# Fitting a Helical Minibinder to a GGDEF Domain

How can a small protein cover a surface where aliphatic and aromatic side chains lie among charged ones? Burying hydrocarbon is favorable, but stripping water from a charge is costly. Here the problem is posed by the strands and helices of the GGDEF domain of a membrane protein–ribosomal protein bL9 fusion from Aster yellows witches'-broom phytoplasma.

Target sequence: KTLAIAMIAFDNLAESLIRYDLSEQSQIQGEYLSALSDYIEPYESYLKQLIDDRFLLLLNRQNLDKMLENKFSILDTIRNISHKYQLKVTLSMGIACWNLSYEKLATYSQNAIELAQKRGGDQVVVNIE

Starting binder, 75 residues: SRRRYSRKALKATIEYMKDIKENSKGLDPNDPDVVEFQRIADALEAAKNANQWGGLEAKLDRAAELFWDVLLKLS

Modelled complex:
């Protein structure tokens, strides 16, 4: 029973939506958010939106293993939405899971998402020990 | 963003908050945000133990916000 923390970010979302009016931006952003929410719903998890297009996800190791098994299929789902709108939006995740002090777990997940984004986004970095 | 949680998700999340409270040794006990996080985590645990599931969403959201803000202070 080990806690995992995932930092999640939509890459390029705000800048991709600049050309749309506010109503259209809200509609498209809602579709991305709904896809994420639907993906995590079957897991015993908690999703909190932070500032910008970043999210905090709390889950256990058992459900993280399930996401590993499905190869984080949410990335494909987000790519498909982006193809529909001809946008360059992708999803990045940085995940940490281990038995260390929980305050360091957040630092490690933050380091992981920074690495995912530094590598060009559209990927998941997992830091398990 | 507000969403409804299944009872299983509520139970798991309350347990995550309890685990965070009990296993985070670097937190300043005099920080008002830490005190408030711990108070909310305790209230959530009490509600879970009393089988009282109504109205917990706002408390969970606040606890998560406080936890994340506090972690940012440590990093």
């Amino acid at each position: 029973k080990t806690l995992a923390i995932a930092m999640i970010a939509f890459d390029n979302l705000a800048e991709s939506l600049i050309r749309y009016d506010l109503s259209e931006q809200s509609q498209i952003q809602g579709e991305y958010l709904s896809a994420l929410s639907d993906y995590i719903e079957p897991y015993e998890s908690y999703l909190k939106q932070l500032i910008d297009d970043r999210f905090l996800l709390l889950l256990n190791r058992q459900n993280l293993d399930k996401m590993l098994e499905n190869k984080f299929s949410i990335l494909d789902t987000i790519r498909n939405i982006s193809h529909k709108y001809q946008l360059k939006v992708t999803l990045s995740m940085g995940i940490a899971c281990w038995n260390l002090s929980y305050e360091k777990l957040a630092t490690y997940s933050q380091n992981a998402i920074e690495l995912a984004q530094k590598r060009g986004g559209d990927q998941v970095v997992v830091n398990i020990e | 963003s507000r969403r409804r949680y299944s009872r299983k998700a509520l139970k798991a999340t309350i347990e995550y908050m309890k685990d965070i409270k009990e296993n985070s040794k670097g937190l300043d006990p005099n920080d008002p945000d830490v005190v408030e996080f711990q108070r909310i985590a305790d209230a959530l645990e009490a509600a879970k133990n009393a089988n009282q599931w109504g109205g917990l969403e706002a408390k969970l959201d606040r606890a998560a916000e406080l936890f994340w803000d506090v972690l940012l202070k440590l990093s």

All structures and binding outcomes here come from computation, not measurement. Each trial makes substitutions in the template, the best design so far, and is compared with it.

## Helix 1 and the N-terminal loop

Trial 1 makes N23E in binder helix 1, where Asn23 rests against target Tyr102. Modelled in complex with the target, the variant is seemingly a far stronger binder, and it becomes the template. Glu23 keeps the same partner, while binder Asp19 gains a hydrogen bond to that tyrosine. An acidic pair may suit the phenol side chain, although the contacts do not fully explain so large an effect.

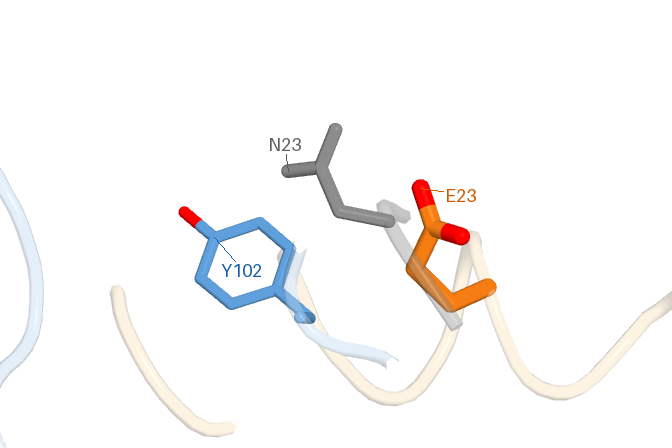
N23E beside target Tyr102, with the old side chain gray, the new one orange and target residues blue. These views use one predicted model apiece and draw its polar contacts as dashes; some don't hold up in repeat predictions, and the text doesn't count them.

Trial 2 makes R3P in the binder's N-terminal loop, where Arg3 touches target Ser37 and Ile40. The prediction is a gain for binding, and the substitution is kept. Pro3 retains both contacts and adds target Leu47. Its nonpolar ring probably suits these aliphatic neighbors and may also restrain the loop.

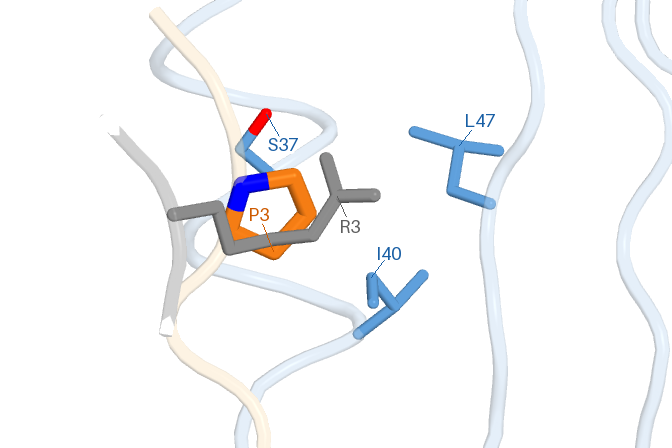
R3P with target Ser37, Ile40 and Leu47.

Trial 3 concerns R4K, at a loop arginine that only grazes target Glu41. Predicted binding holds, and the template stays as it is. Lys4 is equally peripheral and preserves the positive charge, which probably explains the indifference.

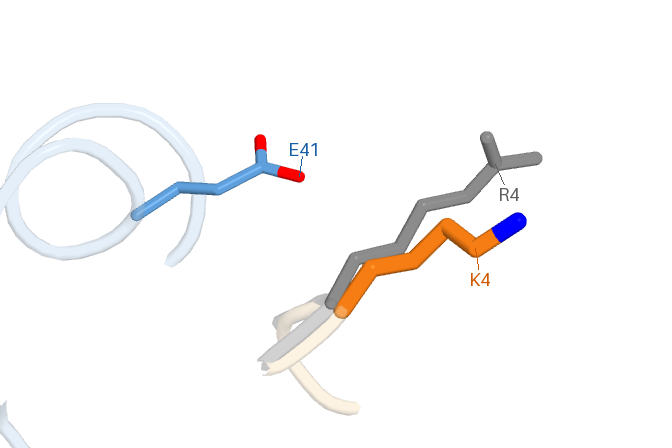
R4K near target Glu41.

## The helical face and the target's strands

Trial 4 makes L60M in helix 3, where Leu60 lies against target Tyr46. The substitution slightly weakens the computed interaction and is set aside. Met60 still meets the ring, but the contacts of binder Pro3 with target Ile40 and binder Ala9 with target Glu44 lapse as others form. No single cause stands out.

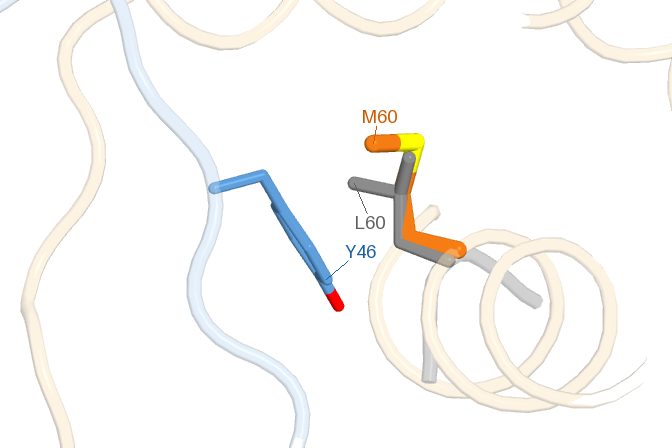
L60M against target Tyr46.

Trial 5 combines Y16F and I20L in helix 1. Tyr16 covers target Leu3, Leu58 and Leu59 and hydrogen-bonds to the target backbone at Leu59 and Asn60, while Ile20 touches target Tyr102. The modelled variant appears to bind slightly more strongly, and both substitutions enter the template. Phe16 contacts target Leu3, Leu59 and Asn60 without the hydrogen bonds, and binder Leu20 and Leu71 both meet target Tyr102. Nonpolar packing may compensate for the lost hydroxyl, but neither substitution can be credited alone.

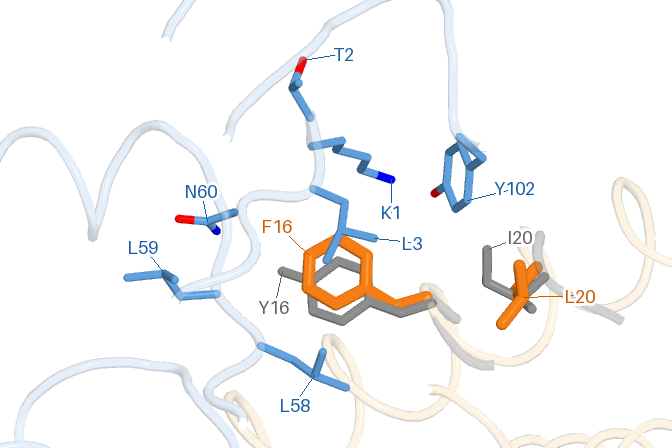
Y16F and I20L with target Leu3, Leu58, Leu59, Asn60 and Tyr102.

Trial 6 makes W68S in helix 3, where Trp68 spans target Met7, Leu50, Leu56, Ala106 and Gln110. This is a large predicted loss for binding, so tryptophan stays. The variant cannot be placed reliably on the target. Serine is presumably too small and polar to cover the largely hydrophobic patch beneath the indole.

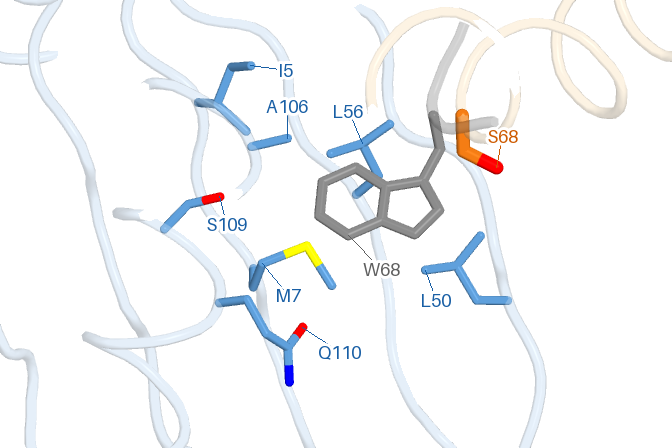
W68S among target Met7, Leu50, Leu56, Ala106 and Gln110.

Trial 7 pairs Y5F with L60M. Loop residue Tyr5 touches target Ser45 and Tyr46 and hydrogen-bonds to the backbone of target Leu47, while Leu60 adjoins target Tyr46. Computed binding stays about the same, and neither substitution is kept. Phe5 contacts target Tyr46 and Leu47, and Met60 remains on that tyrosine. New packing by binder Ala9 and Leu10 may offset the missing hydrogen bond, though the two substitutions' effects cannot be separated.

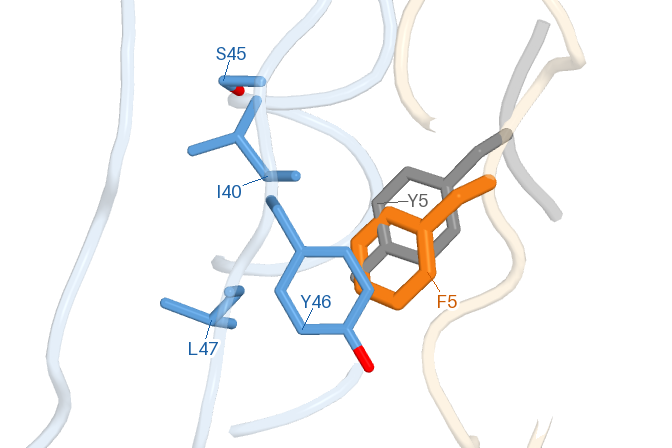
Y5F with target Ile40, Ser45, Tyr46 and Leu47.

Trial 8 makes L74N at the end of helix 3, where Leu74 leans on target Glu103. The change greatly weakens the predicted interaction and is discarded. No dependable model of the complex emerges. Asparagine offers less nonpolar surface than leucine and is a poorer helix former, and either property could contribute.

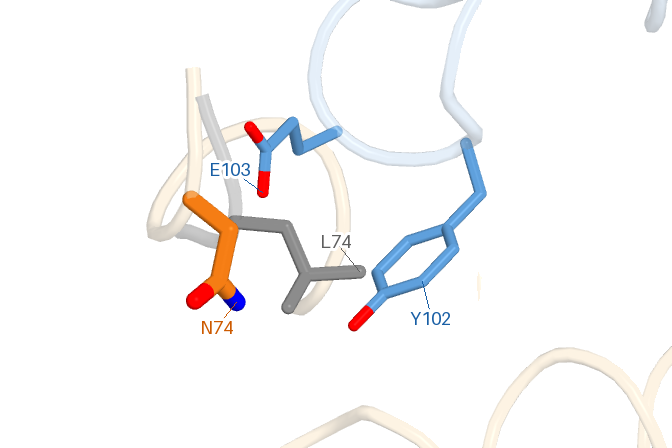
L74N near target Tyr102 and Glu103.

Trial 9 makes F16K, replacing the ring that contacts target Leu3, Leu59 and Asn60. As modelled, the variant is seemingly no different as a binder, and the template keeps Phe16. Lys16 still reaches both leucines, and binder Glu15 gains a salt bridge to target Lys1. The methylene groups of Lys16 probably stand in for part of the ring.

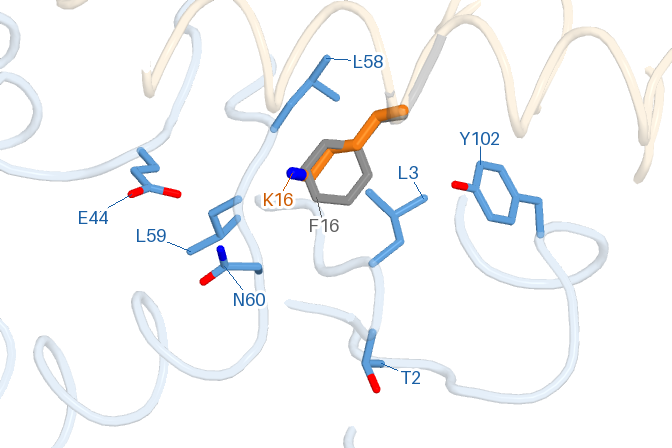
F16K with target Leu3, Glu44, Leu59 and Asn60.

## The surface from target Tyr102 to Tyr46

Trial 10 combines M17Y and D19P in helix 1. Met17 has no consistent target contact, whereas Asp19 touches target Tyr102. The pair is a large predicted loss for binding and is dropped. Tyr17 only brushes target Leu58, and Pro19 stays against target Tyr102, but binder Glu23 loses that ring. Proline lacks an amide hydrogen and may distort the helix, although the bulkier Tyr17 could also be responsible.

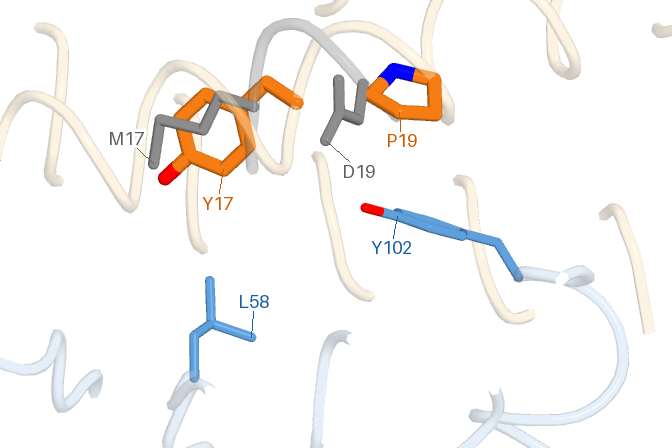
M17Y and D19P with target Leu58 and Tyr102.

Trial 11 concerns L20W and L72T, at leucines that contact target Tyr102 and Ala106, respectively. Predicted binding worsens sharply, and both leucines stay. Trp20 reaches target Leu3, Tyr102 and Leu105, but Thr72 scarcely meets target Ala106, and binder Asp61 no longer packs against target Lys48. The indole may displace the binder, or threonine may supply too little packing.

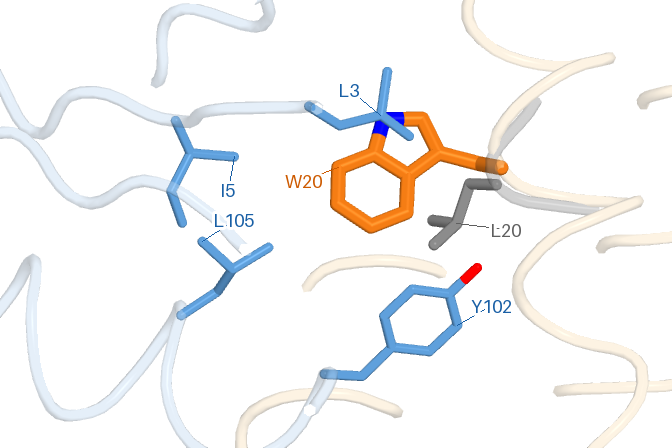
L20W with target Leu3, Ile5, Tyr102 and Leu105, the old binder superimposed on the new pose.

Trial 12 combines E15D and A64Y. Glu15, in helix 1, has no steady partner on the target, while Ala64, in helix 3, sits against target Tyr46 and Lys48. Together they greatly weaken the computed interaction, and neither is adopted. Asp15 remains out of contact. Tyr64 adds target Leu56 and Leu58, but binder Phe16 loses target Leu59 and Asn60. The larger residue may wedge the surfaces apart, although aspartate could also destabilize helix 1.

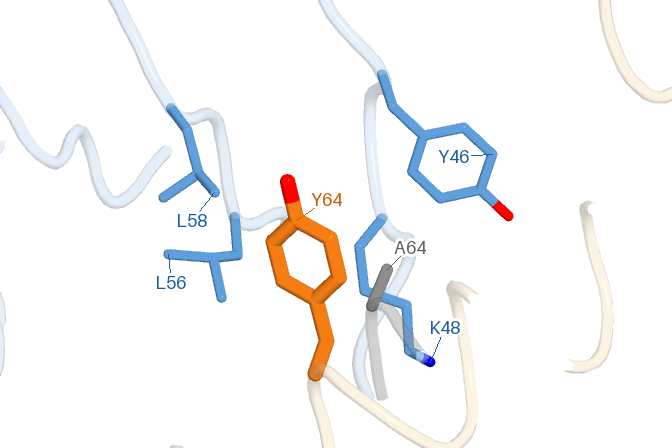
A64Y with target Tyr46, Lys48, Leu56 and Leu58.

## The rim around target Glu103

Trial 13 makes E23M, replacing the glutamate beside target Tyr102. The modelled variant appears to be a far weaker binder and is not kept. Its position on the target is too uncertain for contacts to be assigned. Since methionine has similar length and also favors helices, the carboxylate is probably what matters.

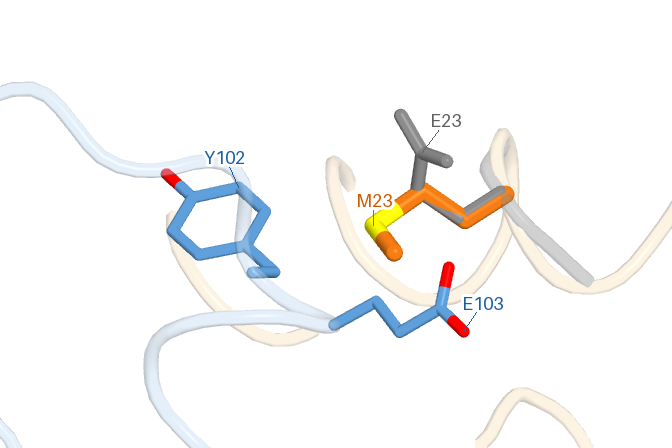
E23M near target Tyr102 and Glu103, the old binder superimposed on the new pose.

Trial 14 makes E23W at that same contact with target Tyr102. The prediction is a large loss for binding, so Glu23 remains. Trp23 still touches the ring, but binder Asp61 loses its salt bridge to target Lys48, which binder Arg2 now approaches with like charge. Asparagine, glutamate and tryptophan all reach the tyrosine, so contact alone seems insufficient.

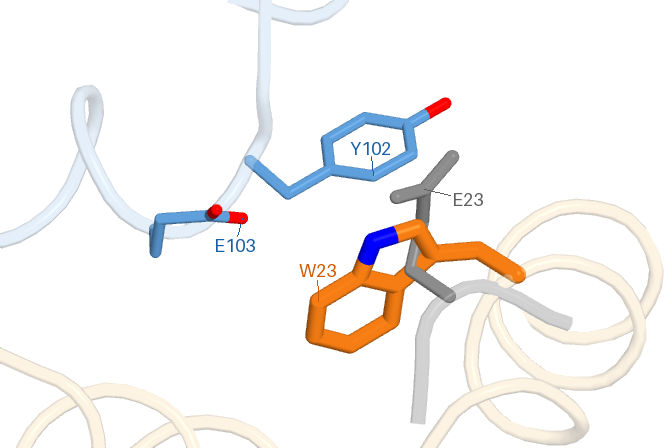
E23W near target Tyr102 and Glu103.

Trial 15 makes S75R at the binder's C terminus, where Ser75 lightly touches target Glu103 and Thr107. Predicted binding worsens greatly, and serine is retained. Arg75 contacts target Ala106, while like charges draw together: binder Glu23 with target Glu103, and binder Arg2 with target Lys48. Accommodating the long side chain may shift the whole binder unfavorably.

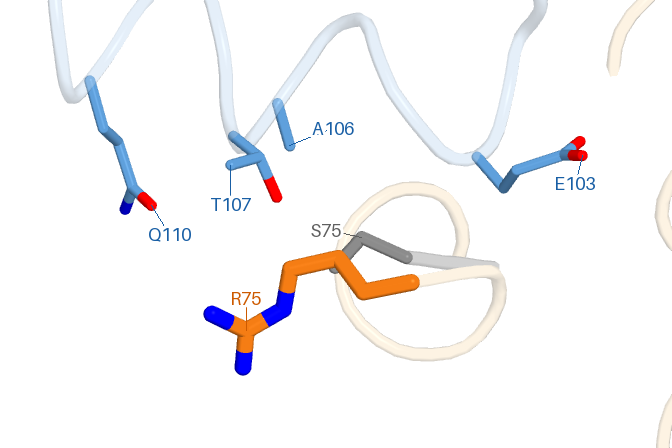
S75R with target Glu103, Ala106, Thr107 and Gln110.

## The assembled interface

The best design is the template from trial 5, carrying R3P, Y16F, I20L and N23E. Its interface is modelled with confidence, and it is predicted to bind far better than the starting design.

Final sequence: SRPRYSRKALKATIEFMKDLKEESKGLDPNDPDVVEFQRIADALEAAKNANQWGGLEAKLDRAAELFWDVLLKLS

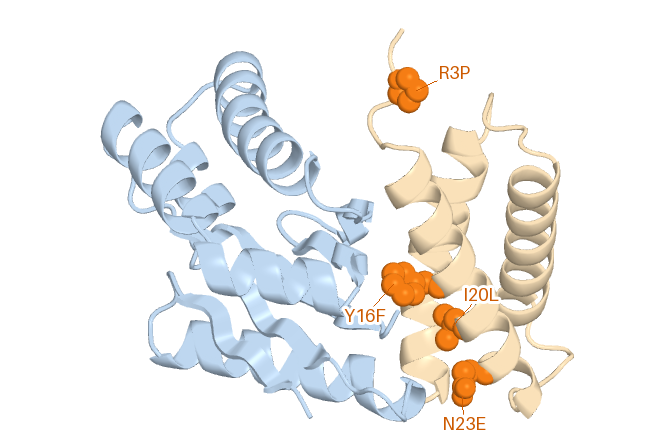
The final complex, with the target pale blue, the binder pale orange and the substituted side chains as orange spheres.

The predictions favor a binder that lays Trp68 over the target's hydrophobic patch, Leu74 against target Glu103, and Glu23 beside target Tyr102. Every single substitution away from these residues is costly, suggesting a need for a large aromatic, an aliphatic and an acidic side chain, respectively. Proline is preferred to arginine at binder position 3, and leucine slightly to methionine at 60. Position 4 accepts lysine or arginine, and position 16 accepts phenylalanine or lysine against the target's leucines.

The predictions disfavor arginine at binder position 75. Less certainly, because the evidence comes from paired substitutions, they favor keeping Ala64 small, positions 20 and 72 aliphatic, and proline out of helix 1. Added bulk calls for particular caution, since a side chain can reach more of this target while predicted binding falls.